Client: How does a small binder cover a site where greasy side chains lie right beside charged ones? My target is a bacterial DUF2442 domain-containing protein.

Target sequence: MFTPVKVVALDNYRLWIEYADGVKGEVDLTYLVGKGVFSLWNDYSVFEKVYIGEGGEIIWNDRVDLCPDALYLKITGKRPDEVFPTLYKGKMYA

Starting minibinder, 91 residues: STYLRIPIFPYKPLRRSEKDYDLIVNAFMRKAGLSESDAEFVIKEMKRIPEEAKRKKYSEKKLAEKFEKLRIMYGLNFMAVKDGNLIIDVD

Here is the predicted structure of the unmutated complex.
């Protein structure tokens, strides 16, 4: 739903992300470091090579990705019900 | 303990009754500390992953890794993938 247009790895496992709607900011990913599939970031040069996938995913090494909507929520500090009009129980259109 | 076993491979859509989804949302809130809206967002992602897997023809291993990522991101240590099934301890 939210389309990233720029992603840059910063120091200390942070990303700078800009979205097509003008939202931009930093996200701190330290809480994931070393856990399961995110152990690939133990090599920081891998973390630095983050890129935007064809579906708007935030990807490392064509292996691990993060949902851009989840990162948008973290950057804005908004709750999902503030930005997604329809969730599991929130049928609005019908 | 009460476990939900949800088939997700080969490329099965995540389909459950509203009662089962209520149990999952409640478990996400109680056991992982998610708000209701965060739990519902996770449900949205859980439904999206199998559809992406079908479209992109993910291996069973890659499908499991997508769910493992979700588990780690939201602290869902009571959720796992085993033998093509998503297992959730909702108790």
């Amino acid at each position: 739903m939210f389309t990233p247009v720029k992603v840059v790895a910063l120091d200390n496992y942070r990303l700078w992300i800009e979205y097509a709607d003008g939202v931009k900011g930093e996200v701190d990913l330290t809480y994931l470091v070393g856990k399961g599939v995110f152990s690939l970031w133990n090599d920081y040069s891998v973390f630095e090579k983050v890129y935007i996938g064809e579906g708007g995913e935030i990807i490392w090494n064509d292996r691990v990705d993060l949902c851009p909507d989840a990162l948008y929520l973290k950057i804005t500090g908004k709750r999902p019900d503030e930005v997604f009009p329809t969730l599991y129980k929130g049928k609005m259109y019908a | 303990s009460t476990y939900l076993r949800i088939p997700i491979f080969p490329y099965k859509p995540l389909r459950r009754s509203e009662k089962d989804y209520d149990l999952i949302v409640n478990a996400f809130m109680r056991k992982a500390g998610l708000s209701e809206s965060d739990a519902e967002f996770v449900i949205k992602e859980m439904k999206r992953i199998p559809e992406e897997a079908k479209r992109k023809k993910y291996s069973e291993k890659k499908l499991a890794e997508k769910f493992e990522k979700l588990r780690i991101m939201y602290g869902l240590n009571f959720m796992a993938v085993k033998d093509g099934n998503l297992i959730i301890d909702v108790d």

Consultant: It has to bury nonpolar surface while leaving each charge either a partner or access to water. The starting binder uses three helices: the first meets target Tyr88 and Lys89, the second lies across target Leu73, Pro80 and Phe84, and the third reaches target Phe38 and Asp65. All structures and binding outcomes here are computed rather than measured. Each mutant is compared with the parent sequence, meaning the best design so far.

Client: What does K66M do in helix 3?

Consultant: It is predicted to impair binding. Binder Lys66 forms a salt bridge with target Asp65, which neutral methionine cannot do. That loss is a plausible cause, although the mutant has no reliable modelled position on the target.

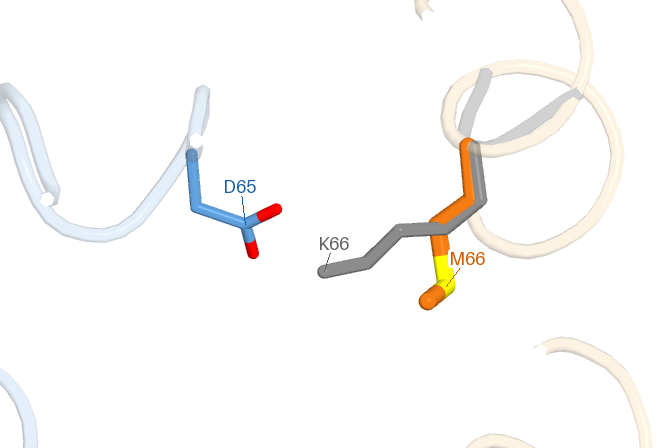
K66M overlaid on the parent pose near target Asp65, with the old side chain gray, the new one orange and target residues blue. Only one of the repeated predictions is pictured each time, with dashes for its possible hydrogen bonds; the discussion ignores those that don't recur across predictions.

Client: And I72M?

Consultant: This is predicted to be harmful. Binder Ile72, also in helix 3, rests against target Lys35, Gly36 and Phe38. A branched side chain may fit there better than flexible methionine, but the new contacts are uncertain.

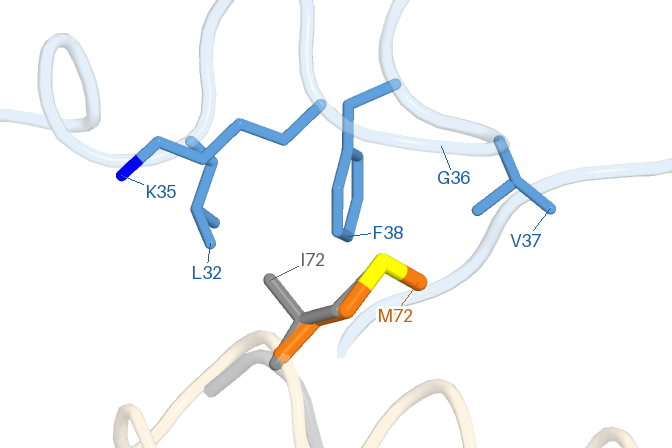
I72M beside target Lys35, Gly36 and Phe38.

Client: What about Y74F, further along that helix?

Consultant: Removing the hydroxyl is predicted to impair binding. Binder Tyr74 only grazes target Ala70, and the mutant cannot be placed reliably, so the contacts do not explain the result.

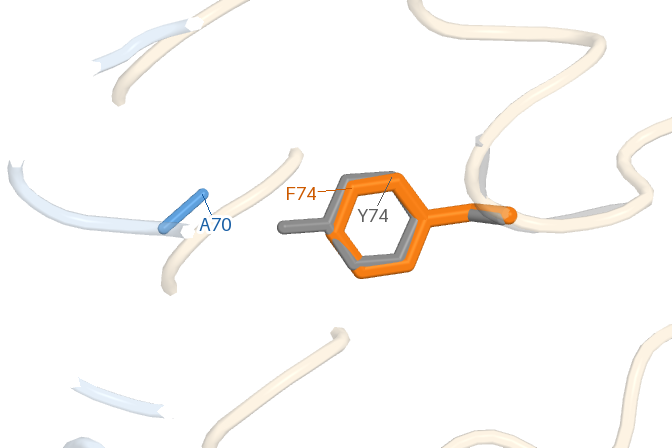
Y74F overlaid on the parent pose near target Ala70.

Client: How does S37T fare in helix 2?

Consultant: The substitution is predicted to be harmful. Binder Ser37 sits against target Pro80 and Asp81. Threonine's extra methyl may crowd that spot, though there is no dependable pose to confirm it.

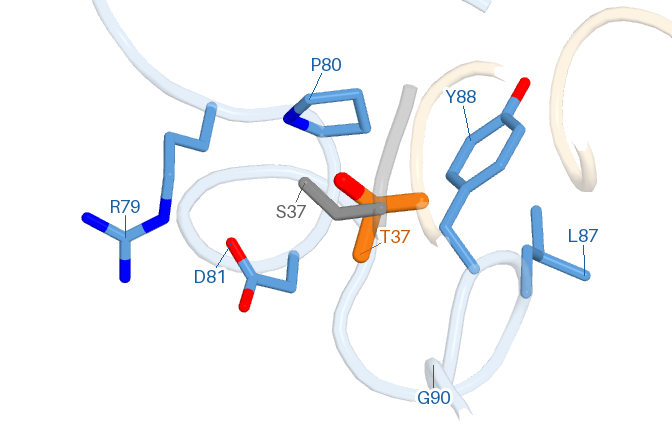
S37T with target Arg79, Pro80 and Asp81.

Client: What happens with F41W?

Consultant: Tryptophan is predicted to impair binding. From helix 2, binder Phe41 nestles among target Asp69, Ala70, Leu73, Pro80 and Phe84. The mutant's placement is unclear, but a double ring may be too large for this mostly nonpolar patch.

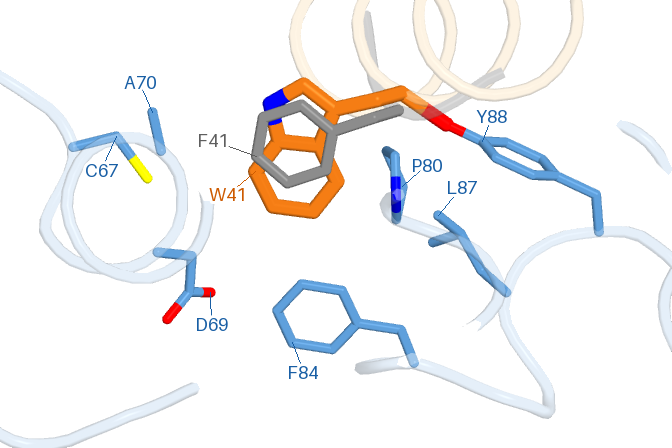
F41W among target Asp69, Ala70, Pro80 and Phe84.

Client: And D22N+E40S?

Consultant: Together they are predicted to be harmful. Binder Asp22 in helix 1 hydrogen-bonds to target Tyr88 and pairs with target Lys89, while binder Glu40 in helix 2 leans on target Leu87 and Tyr88. Asparagine lacks the charge and serine the reach, so either could be responsible. No clear pose emerges.

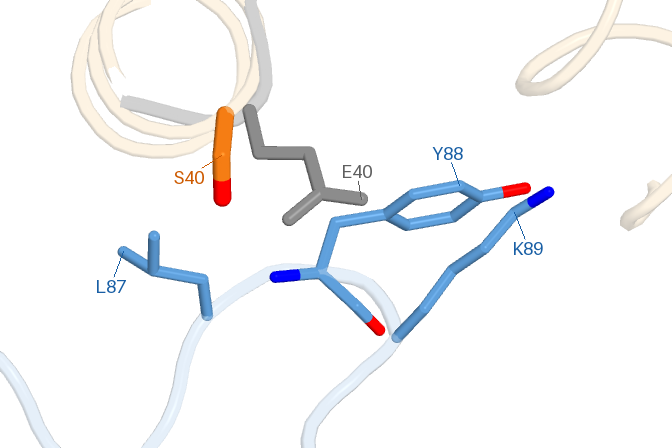
E40S overlaid on the parent pose near target Leu87, Tyr88 and Lys89.

Client: What does F41M give?

Consultant: It is predicted to impair binding, and its contacts are unresolved. Methionine is still nonpolar, so with the tryptophan result this suggests that the patch around target Leu73 and Phe84 prefers phenylalanine's size and shape. The starting design remains the parent sequence.

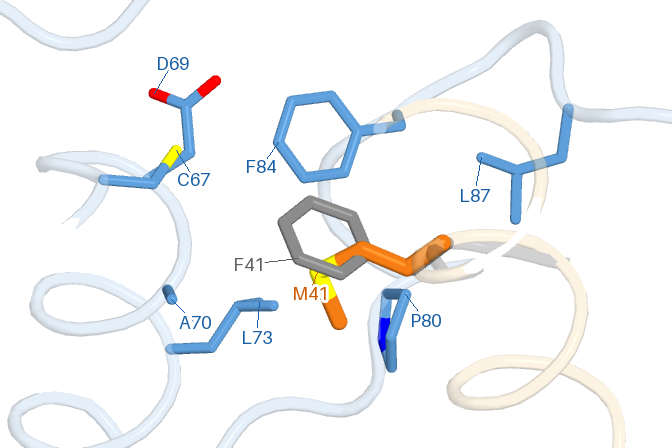
F41M overlaid on the parent pose among target Leu73, Pro80 and Phe84.

Client: What about E40F?

Consultant: E40F is predicted to improve binding greatly, and this mutant becomes the parent sequence. Where glutamate touched target Leu87 and Tyr88, binder Phe40 also reaches target Lys89 and Met92. The ring probably covers these side chains without the cost of burying a charge. Helix 1 adjusts too: binder Tyr21, Asp22 and Val25 lose contacts with target Tyr88, while binder Glu18 gains a salt bridge to target Lys89 and contact with target Tyr93.

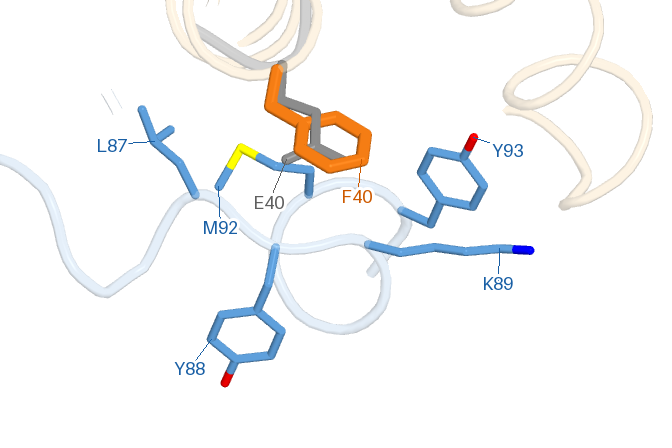
E40F with target Leu87, Tyr88, Lys89 and Met92.

Client: How does E52K+M73Q compare?

Consultant: The pair is predicted to improve binding, and both are carried forward. Binder Glu52 in helix 2 sat near target Glu57, and lysine turns that like-charge encounter into a salt bridge, while binder Lys56 loses its own bridge to that residue. In helix 3, binder Met73 lay against target Leu32, Phe38 and Leu66, whereas glutamine only brushes target Tyr31, Leu32, Leu66 and Ala70. This mutant alone cannot separate the two effects.

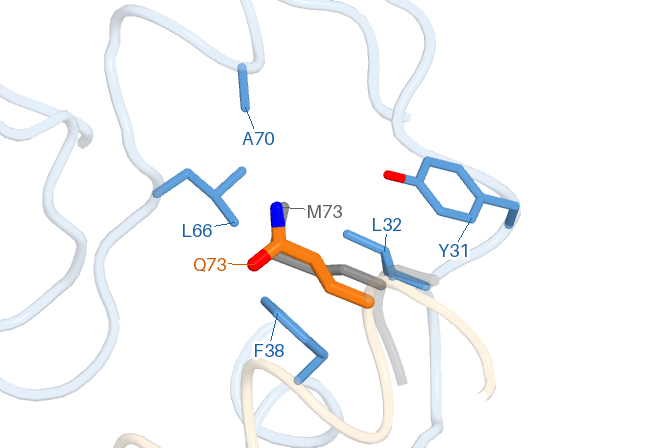
M73Q near target Tyr31, Leu32, Phe38 and Leu66.

Client: And Q73M on that background?

Consultant: Restoring methionine is predicted to be harmless, with no real gain, so Gln73 stays in the binder. Methionine replaces glutamine's light contacts with packing against target Phe38 and Leu66. Since the two rank alike, E52K probably accounts for the preceding improvement.

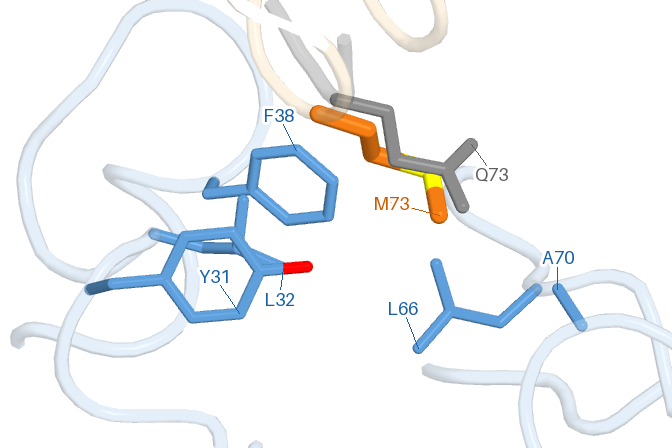
Q73M near target Leu32, Phe38 and Leu66.

Client: What does F40D+F41G do?

Consultant: It is predicted to impair binding severely, leaving no trustworthy pose. The binder loses one ring against target Leu87, Tyr88 and Met92, and another against target Leu73, Pro80 and Phe84. Aspartate brings charge to a greasy surface and glycine may loosen the helix, but their shares are unknown.

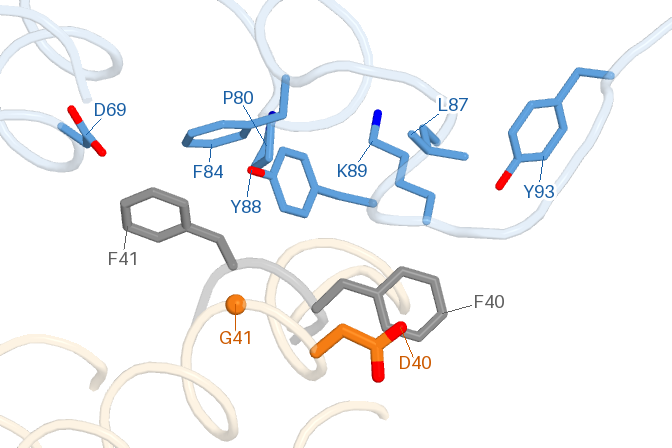
F40D+F41G with target Pro80, Phe84, Leu87 and Tyr88.

Client: What about K44M?

Consultant: This is predicted to be very harmful. Binder Lys44 in helix 2 lies along target Leu87 and forms a salt bridge with target Asp69. Methionine offers a similar nonpolar stem, so the missing charge is the likely problem, though the mutant's arrangement is uncertain.

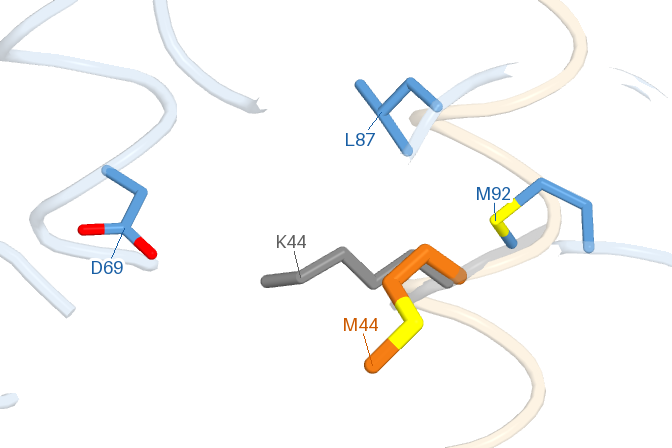
K44M overlaid on the parent pose near target Asp69, Leu87 and Met92.

Client: And V25W in helix 1?

Consultant: Tryptophan here is predicted to impair binding sharply. In the parent sequence, binder Val25 touches target Tyr93. A much bulkier group may not fit beside that ring, but no reliable complex is available to show a clash.

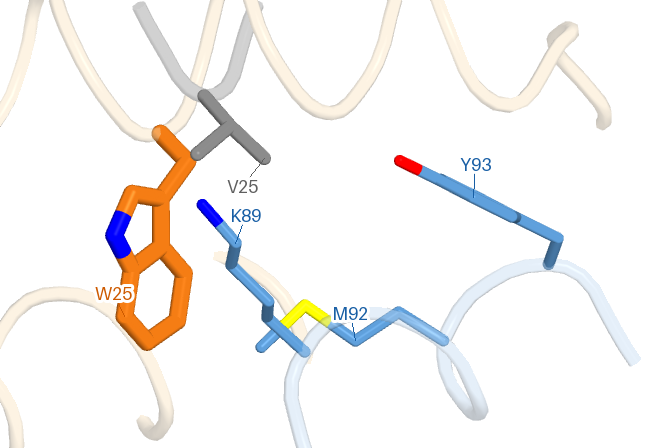
V25W beside target Lys89, Met92 and Tyr93.

Client: How does S37E fare?

Consultant: It is predicted to be harmful. In this parent sequence, binder Ser37 hydrogen-bonds to target Asp81. Glutamate still touches target Pro80 and Asp81, but trades that bond for two neighboring negative charges, which presumably repel.

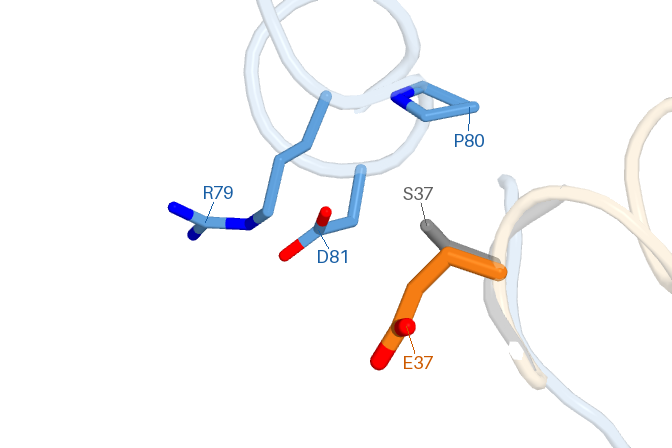
S37E with target Arg79, Pro80 and Asp81.

Client: What happens with Y21R+V25L?

Consultant: The combination is predicted to impair binding greatly. Binder Tyr21 and Val25 both contact target Tyr93, the former also through a backbone hydrogen bond, and neither replacement holds a lasting contact. The binder shifts, and its Asp22 loses links to target Lys89 and Tyr93. Helix 1 seems to lose its grip, through either substitution or both.

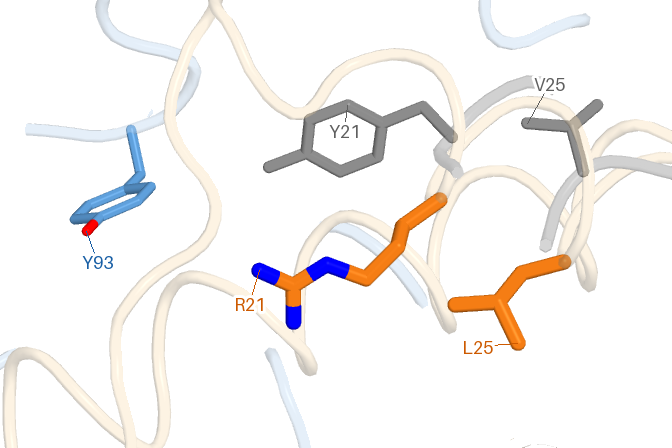
Y21R+V25L beside target Tyr93.

Client: What does K69I do in helix 3?

Consultant: Isoleucine is predicted to improve binding and joins the parent sequence. Binder Lys69 touched target Val37 and Phe38, with a salt bridge and a backbone hydrogen bond to target Asp65. Isoleucine gives up those polar links and meets target Val37, Phe38 and Val64, a nonpolar cluster that probably suits it better. Binder Glu65 gains a salt bridge to target Arg63, and binder Lys66 a hydrogen bond to its backbone. These gains apparently outweigh binder Glu45 approaching target Asp69 and binder Ser37 losing its hydrogen bond.

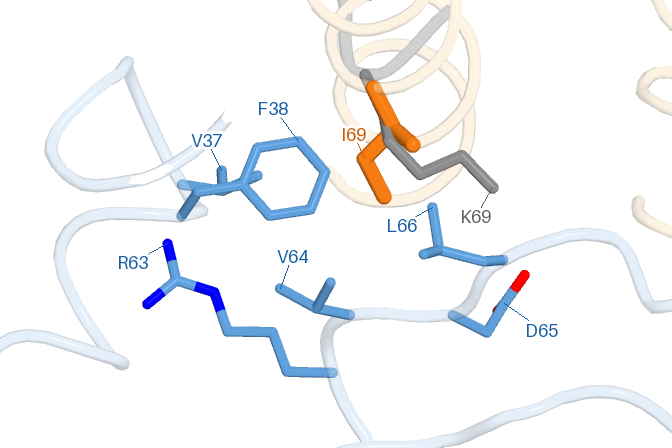
K69I among target Val37, Phe38, Val64 and Asp65.

Client: And S37A+F41N?

Consultant: This mutant is predicted to be very harmful. Both new side chains touch only target Leu73, giving up binder Ser37's contacts with target Pro80 and Asp81 and most of binder Phe41's broad footprint. Small, polar asparagine seems a poor stand-in for the ring, though alanine may contribute too.

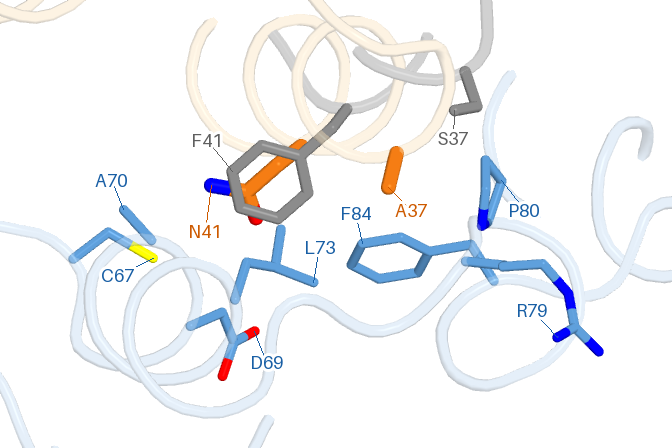
S37A+F41N with target Leu73, Pro80 and Phe84.

Client: What about R16L+Y21I?

Consultant: The pair is predicted to be harmless but no better, so it is not kept. Binder position 16, in a loop, has no persistent target contact with either side chain. Binder Ile21 merely skims target Gly90, where tyrosine engaged target Tyr93. Salt bridges to target Lys89 disappear, perhaps offset by binder Ser37 bonding to target Asp81 and binder Lys56 pairing with target Glu54. Tyrosine thus appears replaceable here.

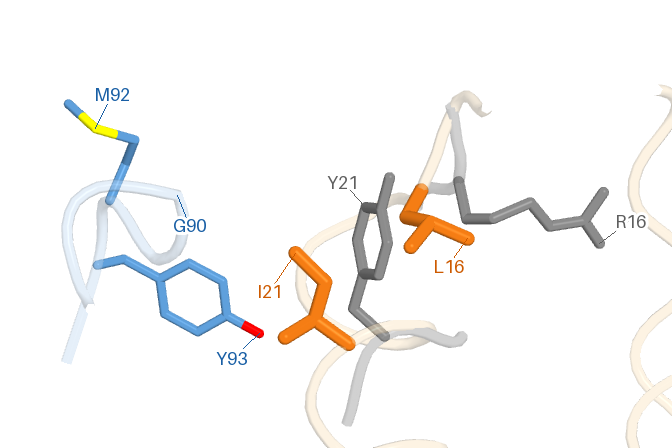
R16L+Y21I with target Gly90, Met92 and Tyr93.

Client: Which design ranks best overall?

Consultant: The one carrying E40F+E52K+K69I+M73Q. This set is predicted to improve binding greatly over the start, and its interface is modelled with confidence.

Final sequence: STYLRIPIFPYKPLRRSEKDYDLIVNAFMRKAGLSESDAFFVIKEMKRIPEKAKRKKYSEKKLAEKFEILRIQYGLNFMAVKDGNLIIDVD

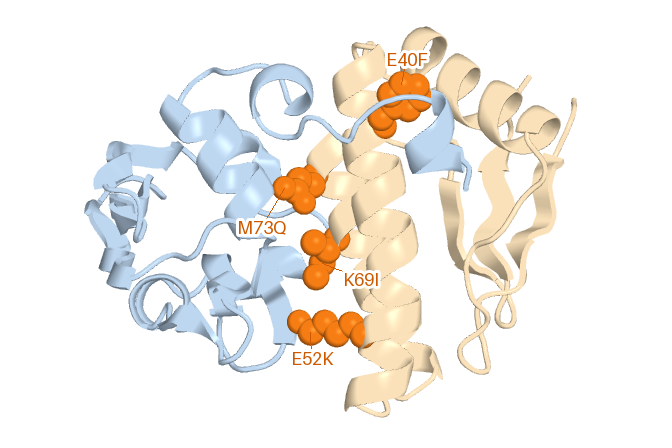
The whole final complex, with the target pale blue, the binder pale orange and side chains that differ from the start as orange spheres.

Client: So what does this target want from a binder?

Consultant: The predictions favor two adjacent phenylalanines on helix 2: binder Phe40 against target Leu87, Tyr88 and Met92, and binder Phe41 against target Leu73, Pro80 and Phe84. On helix 3 they favor branched nonpolar side chains, binder Ile69 and Ile72, around target Phe38.

Around that core they favor complementary charge, with binder Lys44, Lys52 and Lys66 facing target Asp69, Glu57 and Asp65 respectively. A salt bridge can still be worth trading where a nonpolar cluster is within reach, as at binder position 69. Compact residues do best at binder Ser37, beside target Asp81, and binder Val25, beside target Tyr93. Binder position 73 accepts either glutamine or methionine, while binder Tyr74 is best retained for reasons the contacts leave unclear.

The predictions argue against resizing binder Phe41, stripping away the aromatic pair, adding bulk at binder positions 25 and 37, neutralizing binder Lys44 or Lys66, and placing an acid next to target Glu57 or Asp81.